# Reading a Binder Interface on a Clostridium Resolvase/Invertase-Type Recombinase Catalytic Domain

Target, the resolvase/invertase-type recombinase catalytic domain-containing protein from Clostridium: MQIKEKVKGKDLAIYLRKERLNEDLINNGVGRLGWLKFEVESATPINEIYIDEVNETKDLDMMINNIIRANIEVLLIWSIEDIETNKLFELIQACINSDTRIVSFCEADCFIENIKNYVRYYTKKLSNR

Starting binder, a minibinder: SEEEEEEEEASRAAMAKVDATLAGVDDDDEDLEEIVLRALKRAMRLLKDFKLRILARRRRRRR

Every structure and every binding outcome discussed here is a computer prediction, and nothing has been tested at the bench.

## 1. Edit M15V

The working design is, for now, the starting binder. Its M15 sits on helix 1 and packs against the target's F111 and N114. What happens if this long, flexible side chain becomes the shorter, branched valine?

Result: computed binding stays about level, so M15 remains in the working design. V15 still packs on F111 and N114. Nearby, the binder's L22 picks up Y122, V36 picks up F89, and the backbone of R45 hydrogen-bonds to E81. A likely reason for the small effect is that one oily side chain replaces another on the same two target residues.

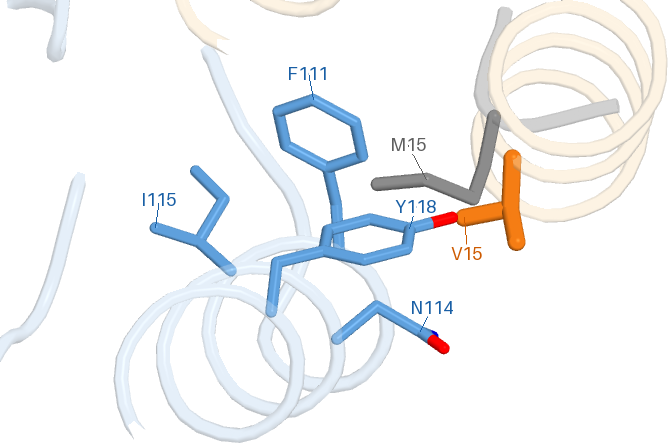
Close-up of M15V with the target's F111, N114, I115 and Y118; the old side chain is gray, the new one orange and the target's residues blue. The close-ups each come from a single predicted structure, whose polar contacts are dashed; the discussion ignores those that don't recur across predictions.

## 2. Edit K48R

K48, on helix 2, forms salt bridges with two acidic target residues, E19 and E81. Arginine is also positively charged, but bulkier. Does it do the same job?

Result: the candidate scores about the same as the working design, and K48 stays. R48 keeps the salt bridge with E81 but not the one with E19, and the binder's D27 loses its hydrogen bond to Y121. The preserved positive charge probably explains why so little changes overall.

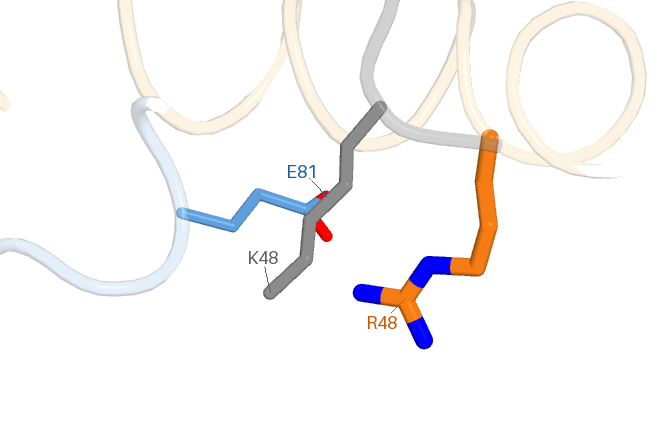
Close-up of K48R beside the target's E81, with the old binder laid onto the new pose.

## 3. Edits D28W, R59Q and R62I

Three edits arrive together. D28, in the loop between the helices, uses its backbone to hydrogen-bond to the target's R129. Near the end of helix 2, the side chain of R59 hydrogen-bonds to the backbone of V30 and packs on it, while R62 packs on W35 and F38. Can the binder trade all three for tryptophan, glutamine and isoleucine?

Result: the candidate scores below the working design, which is kept unchanged. The model no longer settles on a reliable placement, so no new contacts can be read. One plausible factor is the loss of two long, positively charged side chains at the end of helix 2, but the trial can't separate the three edits.

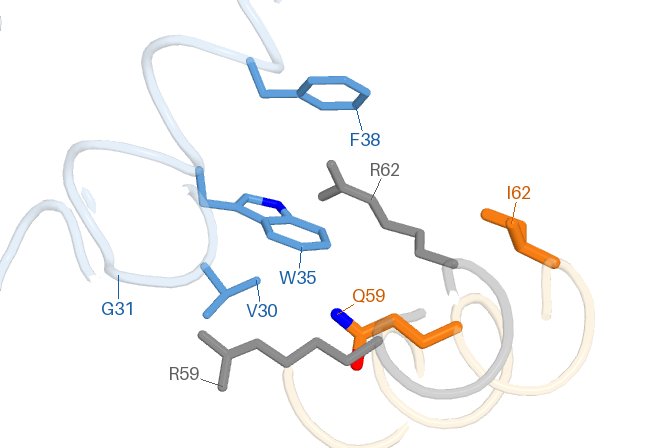
Close-up of R59Q and R62I with the target's V30, G31, W35 and F38.

## 4. Edits R12Y, M15I and M44F

R12, on helix 1, has no steady target contact. M15 packs on F111 and N114, and M44, on helix 2, packs on I80, E81 and F111. What if these become tyrosine, isoleucine and phenylalanine?

Result: computed binding goes up by a large margin, and all three edits join the working design. Y12 now packs on C110. I15 keeps F111 and N114, and its backbone gains a hydrogen bond to Y118. F44 keeps its earlier partners and adds L88 and I115. Elsewhere L22 gains Y122, L32 gains L126 and K48 gains S79, while E33 loses F89, L55 loses W78 and R59 loses its hydrogen bond to V30. The broader oily contact is a reasonable explanation, though the credit belongs to the trio.

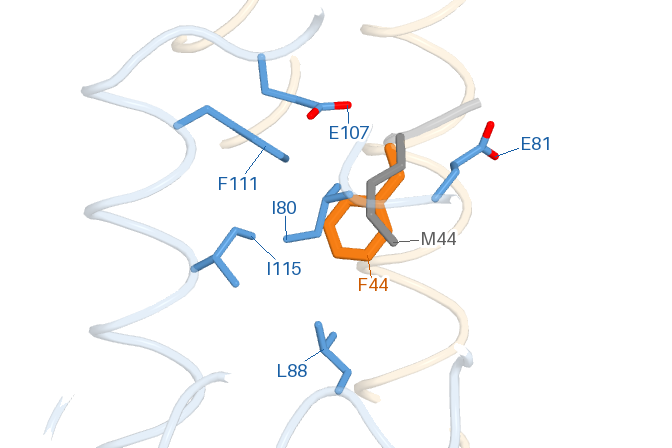
Close-up of M44F with the target's I80, E81, L88, E107, F111 and I115.

## 5. Edit D19L

D19 lies on helix 1, and its side chain hydrogen-bonds to the target's Y118. The neighborhood is rich in oily contacts. Would leucine suit it better than aspartate?

Result: the candidate scores far below the working design, so D19 stays. The predicted complex loses its dependable arrangement, leaving no contacts to list for L19. Because this edit stands alone, the drop belongs to it. Leucine's side chain cannot hydrogen-bond, which probably leaves Y118 without a polar partner.

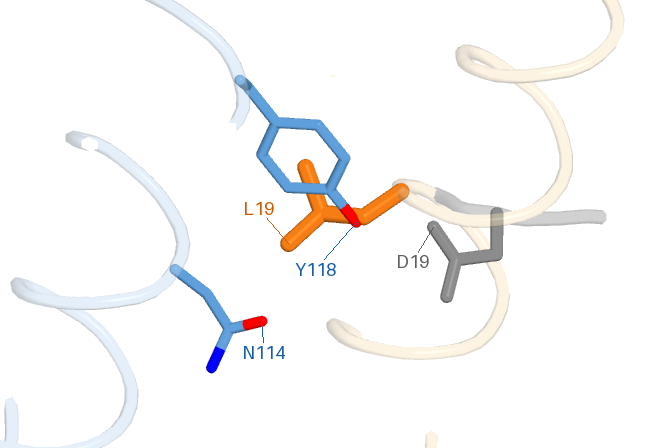
Close-up of D19L with the target's N114 and Y118, the variant laid onto the earlier design's pose.

## 6. Edits I15V and K48R

Two familiar positions return in a changed setting. I15 packs on F111 and N114, with a backbone hydrogen bond to Y118. K48 bridges to E19 and E81 and packs on S79. Are valine and arginine still easy substitutes when they come together?

Result: computed binding goes down steeply, and I15 and K48 are retained. No trustworthy pose emerges from which to read new contacts. Valine at 15 and arginine at 48 each made little difference in the starting binder, so the setting or the pairing may matter, but the contacts don't say which.

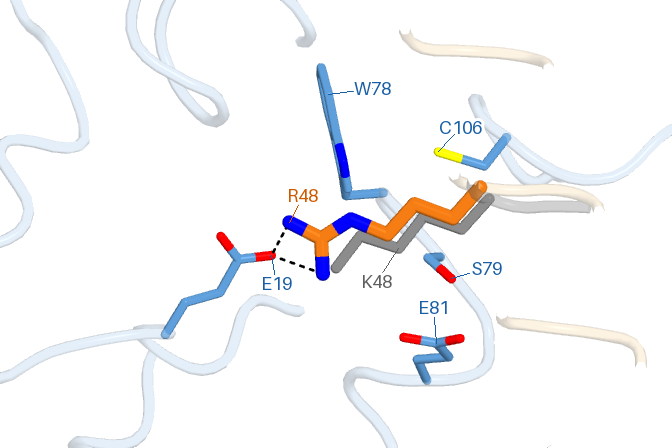
Close-up of K48R with the target's E19, W78, S79, E81 and C106.

## 7. Edits L22S and F44E

L22, on helix 1, packs on Y118 and Y122. F44, on helix 2, touches I80, E81, L88, F111 and I115. What does the interface make of a small polar serine at the first position and a charged glutamate at the second?

Result: the candidate scores far below the working design, which carries on with L22 and F44. The modelled binder has no settled position on the target. Glutamate would place a negative charge among oily residues and near the acidic E81, a likely penalty, although L22S may contribute too.

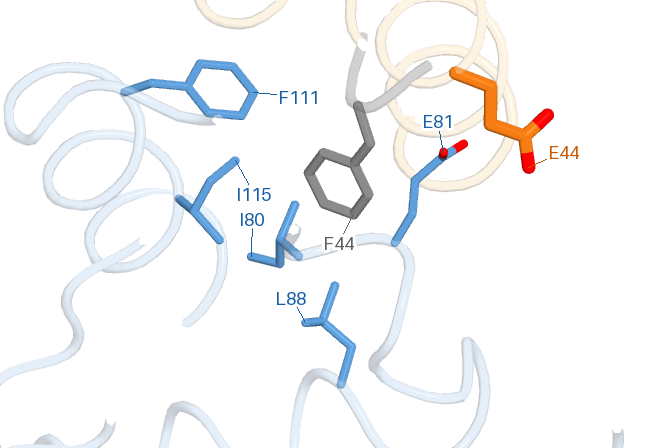
Close-up of F44E with the target's I80, E81, L88, F111 and I115, the variant laid onto the earlier design's pose.

## 8. Edits V18N, F44I and L55M

V18 packs on Y118 from helix 1. On helix 2, F44 fills its five-residue site and L55 packs on F105. Suppose asparagine, isoleucine and methionine take their places. Is the surface still well covered?

Result: computed binding falls a long way, and none of the edits is adopted. The prediction gives no firm placement for the new side chains. Asparagine is polar where valine was oily, and that may weaken the packing on Y118, but the three effects remain tangled.

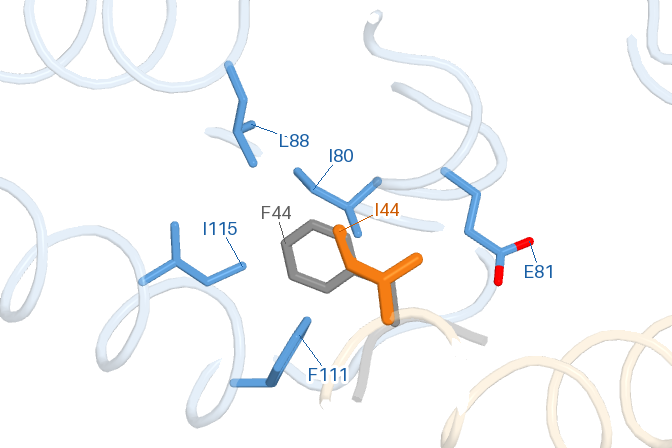
Close-up of F44I with the target's I80, E81, L88, F111 and I115.

## 9. Edits D29W, D31Y and R45E

In the loop, the backbone of D29 hydrogen-bonds to R129, and D31 only brushes that same residue. On helix 2, R45 packs on E81 and forms a salt bridge with it. What if the two loop aspartates become aromatic and the arginine becomes glutamate?

Result: this candidate lands far below the working design, and all three original residues stay. The model is too uncertain to assign new contacts. R45E sets a negative charge opposite the negative E81, so repulsion is a fair suspicion, but the loop edits could share the blame.

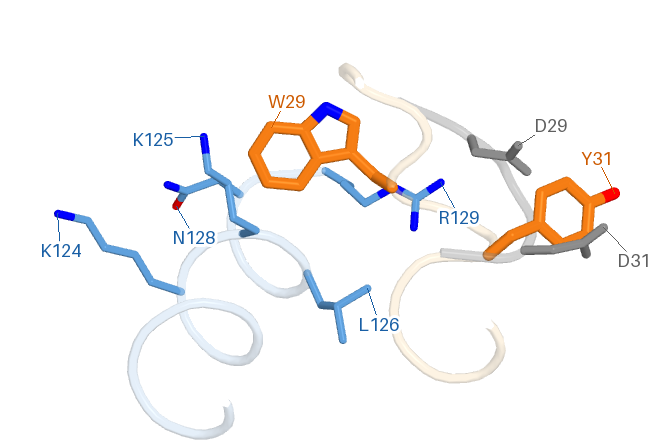
Close-up of D29W and D31Y with the target's K124, K125, L126, N128 and R129, the variant laid onto the earlier design's pose.

## 10. Edits E30K and L32M

E30, in the loop, makes only slight contact with the target's R129. L32, at the start of helix 2, packs on Y122 and L126. Can lysine and methionine replace them?

Result: computed binding goes down by a large amount, leaving E30 and L32 in place. The new side chains have no well-defined partners in the prediction. Lysine brings a positive charge close to the positive R129, which may be unfavorable, yet the methionine edit cannot be ruled out as a cause.

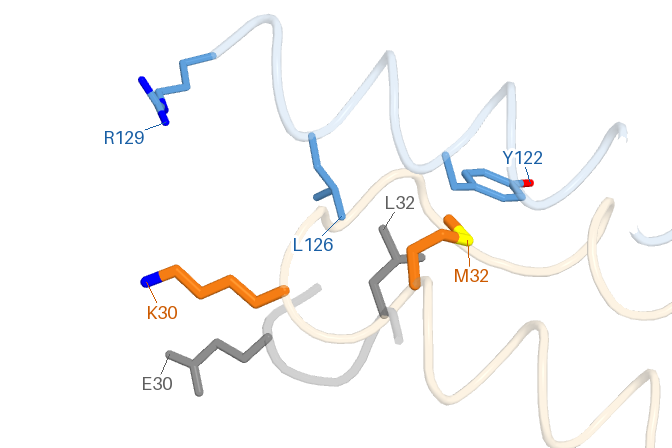
Close-up of L32M and E30K with the target's Y122, L126 and R129.

## 11. Edits E4L, D29E and K41W

The side chain of E4, on helix 1, hydrogen-bonds to the backbone of M1. D29 hydrogen-bonds to R129 through its own backbone. K41, on helix 2, grazes E81 and T85. If these become leucine, glutamate and tryptophan, does the extra bulk at 41 pay off?

Result: despite a readable pose, the candidate scores far below the working design, and its edits are dropped. W41 packs on E81, I83, T85 and L88, and E29 keeps the backbone hydrogen bond to R129. L4, however, makes only a faint contact with M1, and the backbone of I15 loses its hydrogen bond to Y118. Those lost polar contacts may outweigh the new packing, though the trial can't show which edit matters most.

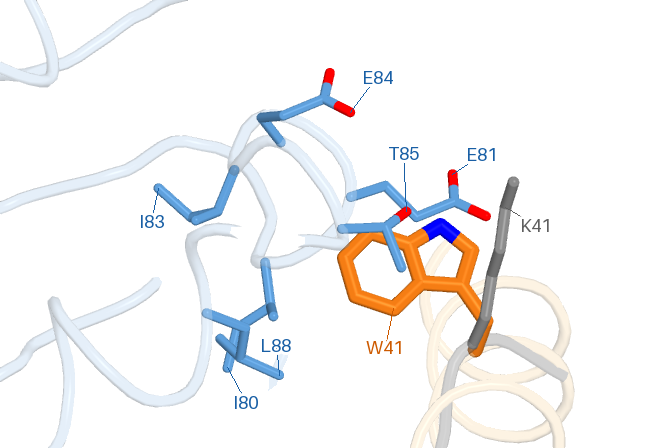
Close-up of K41W with the target's I80, E81, I83, E84, T85 and L88.

## 12. Edit V18I

V18 packs on the target's Y118 from helix 1. Isoleucine keeps the branched, oily character and adds one carbon. Is there room for it, and any use?

Result: computed binding goes up plainly, and I18 enters the working design. It still packs on Y118, K48 now packs on E81, and L37 lets go of L88. As the only edit, V18I earns the gain. The slightly larger side chain probably covers the aromatic Y118 better.

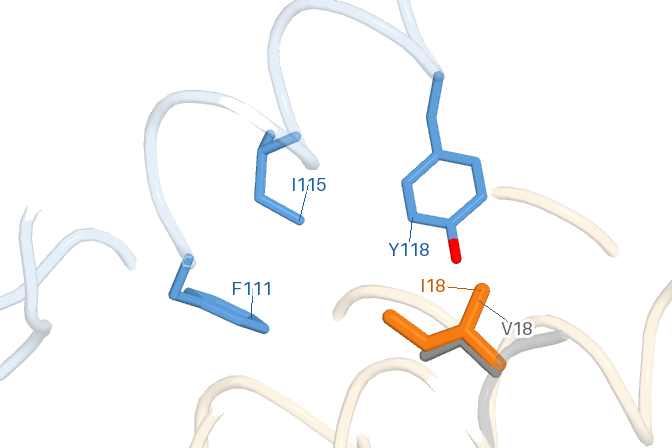
Close-up of V18I with the target's F111, I115 and Y118.

## 13. Edits I15L, E33Q and K41I

I15 packs on F111 and N114 and has its backbone hydrogen bond to Y118. On helix 2, E33 packs on L126 and K41 barely meets T85. What follows when leucine, glutamine and isoleucine go in?

Result: the candidate scores far below the working design, which does not change. No stable set of contacts can be assigned. Leucine has as many carbons as isoleucine but branches elsewhere, so shape at 15 may count. The other two edits leave that unproven.

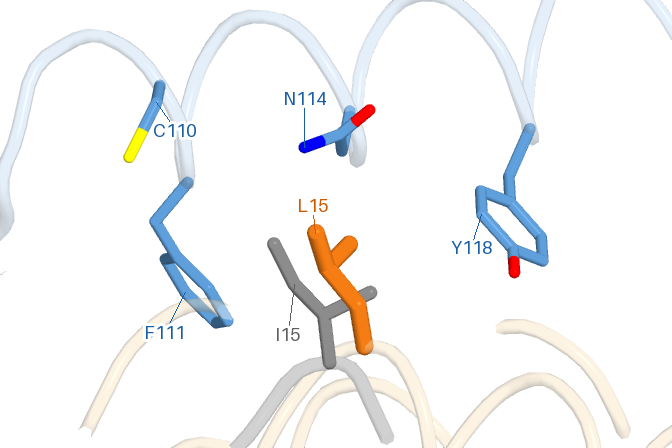
Close-up of I15L with the target's C110, F111, N114 and Y118.

## 14. Edits S11H and L32H

S11, a small residue on helix 1, lightly touches A108, C110 and F111. L32 packs on Y122 and L126. Would a histidine at each position find useful partners?

Result: computed binding drops sharply, and S11 and L32 stay. The binder's placement becomes too doubtful to describe new contacts. At 32, a polar ring replaces an oily side chain beside L126, a plausible cost, but S11H also adds bulk and the two are not separated.

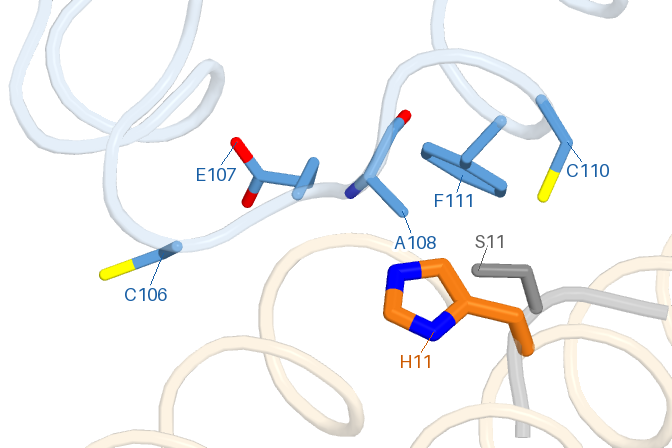
Close-up of S11H with the target's C106, E107, A108, C110 and F111.

## 15. Edits E7M and E30P

E7, on helix 1, has no steady partner on the target, and E30 makes its slight loop contact with R129. What if both glutamates give way, one to methionine and the other to proline?

Result: this candidate scores clearly above the working design and replaces it. M7 now lightly touches C106 and A108, and P30 keeps the slight contact with R129. E8 gains C110 and S11 gains F111, while L47 loses E107. An oily side chain near C106 and A108 may help, but the gain belongs to the pair.

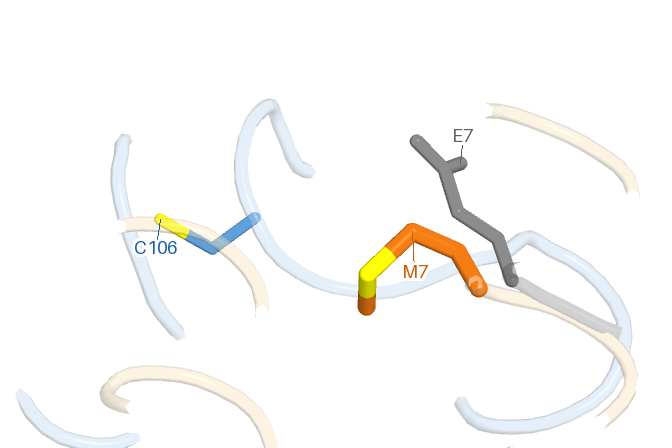
Close-up of E7M with the target's C106.

## 16. Edits P30I and L40E

P30 is the loop residue that lightly touches R129. L40, on helix 2, packs on Y118. How does the interface respond to isoleucine in the loop and glutamate on the helix?

Result: computed binding goes far down, so P30 and L40 remain. The model offers no dependable new contacts. A charged side chain in L40's oily surroundings is a likely problem, though P30I came with it.

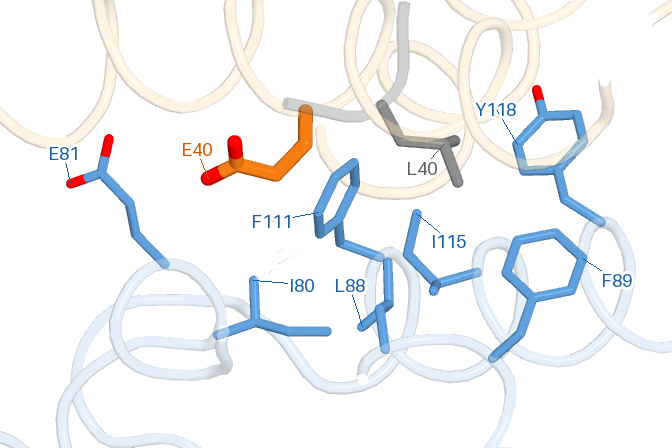
Close-up of L40E with the target's I80, E81, L88, F89, F111, I115 and Y118, the variant laid onto the earlier design's pose.

## 17. Edits I18F and K51R

I18 packs on Y118, and K51, on helix 2, packs on F105 and C106. If isoleucine helps at 18, does the larger phenylalanine help more, with arginine at 51?

Result: the answer is a score far below the working design, and both edits are set aside. The complex has no clear predicted arrangement. Phenylalanine may simply be too large for the space at 18, but K51R is an equal unknown.

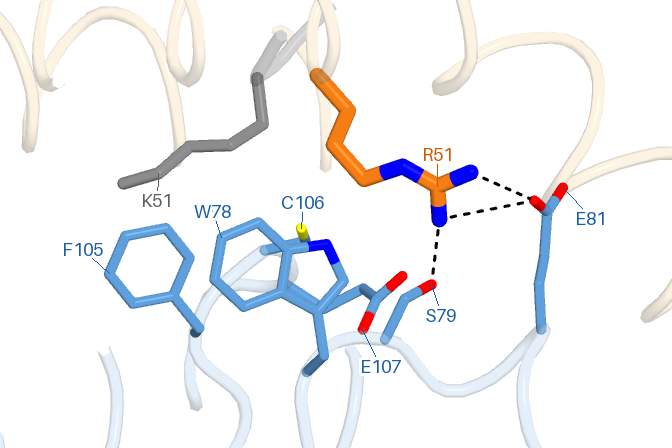
Close-up of K51R with the target's W78, S79, E81, F105, C106 and E107.

## 18. Edit K51Y

K51 packs on F105 and C106. Tyrosine offers an aromatic ring to the same pair. Does it make a better partner for them?

Result: computed binding goes down, and K51 stays. Y51 still packs on F105 and C106, V36 gains F89 and L37 gains L88. The contacts don't explain the loss, since none disappears.

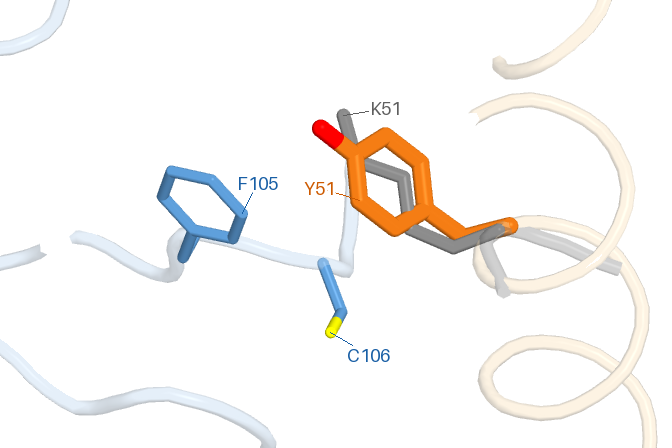
Close-up of K51Y with the target's F105 and C106.

## The best design overall

The best candidate is the one from trial 15. It carries E7M, R12Y, M15I, V18I, E30P and M44F, and its computed binding is far above that of the starting binder.

Final binder: SEEEEEMEEASYAAIAKIDATLAGVDDDDPDLEEIVLRALKRAFRLLKDFKLRILARRRRRRR

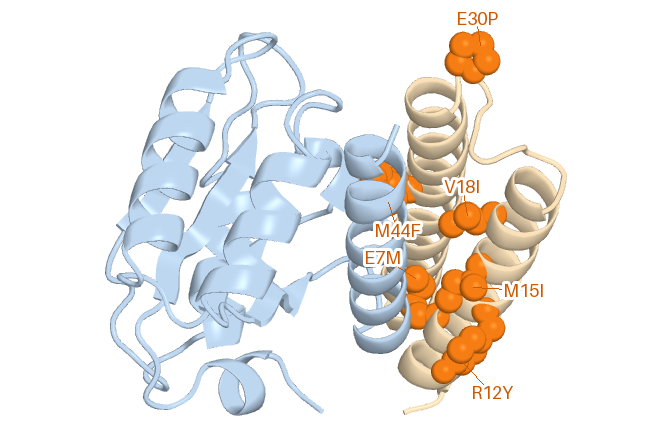
The whole final complex, with the target pale blue, the binder pale orange and the side chains that differ from the start shown as orange spheres.

## What this target wants from a binder

The predictions favor an oily core built from both helices. On helix 1, I15 and I18 meet F111, N114 and Y118. Isoleucine at 18 is the best-supported choice, because that edit was tried alone; isoleucine at 15 arrived in a successful trio. On helix 2, phenylalanine at 44 suits the site formed by I80, E81, L88, F111 and I115, again with shared credit. L22, L32 and L40 seem best left as leucine, since every candidate that changed one fell, though always with another edit present.

Polar contacts need the right partner. D19, facing Y118, has the clearest case for staying, as D19L alone caused a large drop. Positive side chains at 45 and 48 suit the acidic E81, and K48 also reaches E19. D27 pairs with the positive K125. K51 is better kept than changed to tyrosine, for reasons the contacts leave open.

At the edges, methionine at 7 and proline at 30 are favored as a pair. What the predictions advise against, with doubt wherever edits were combined, is charge or polarity in the oily core, a negative residue facing E81, and bulk added for its own sake: W41 gained contacts in a candidate that still fell far behind.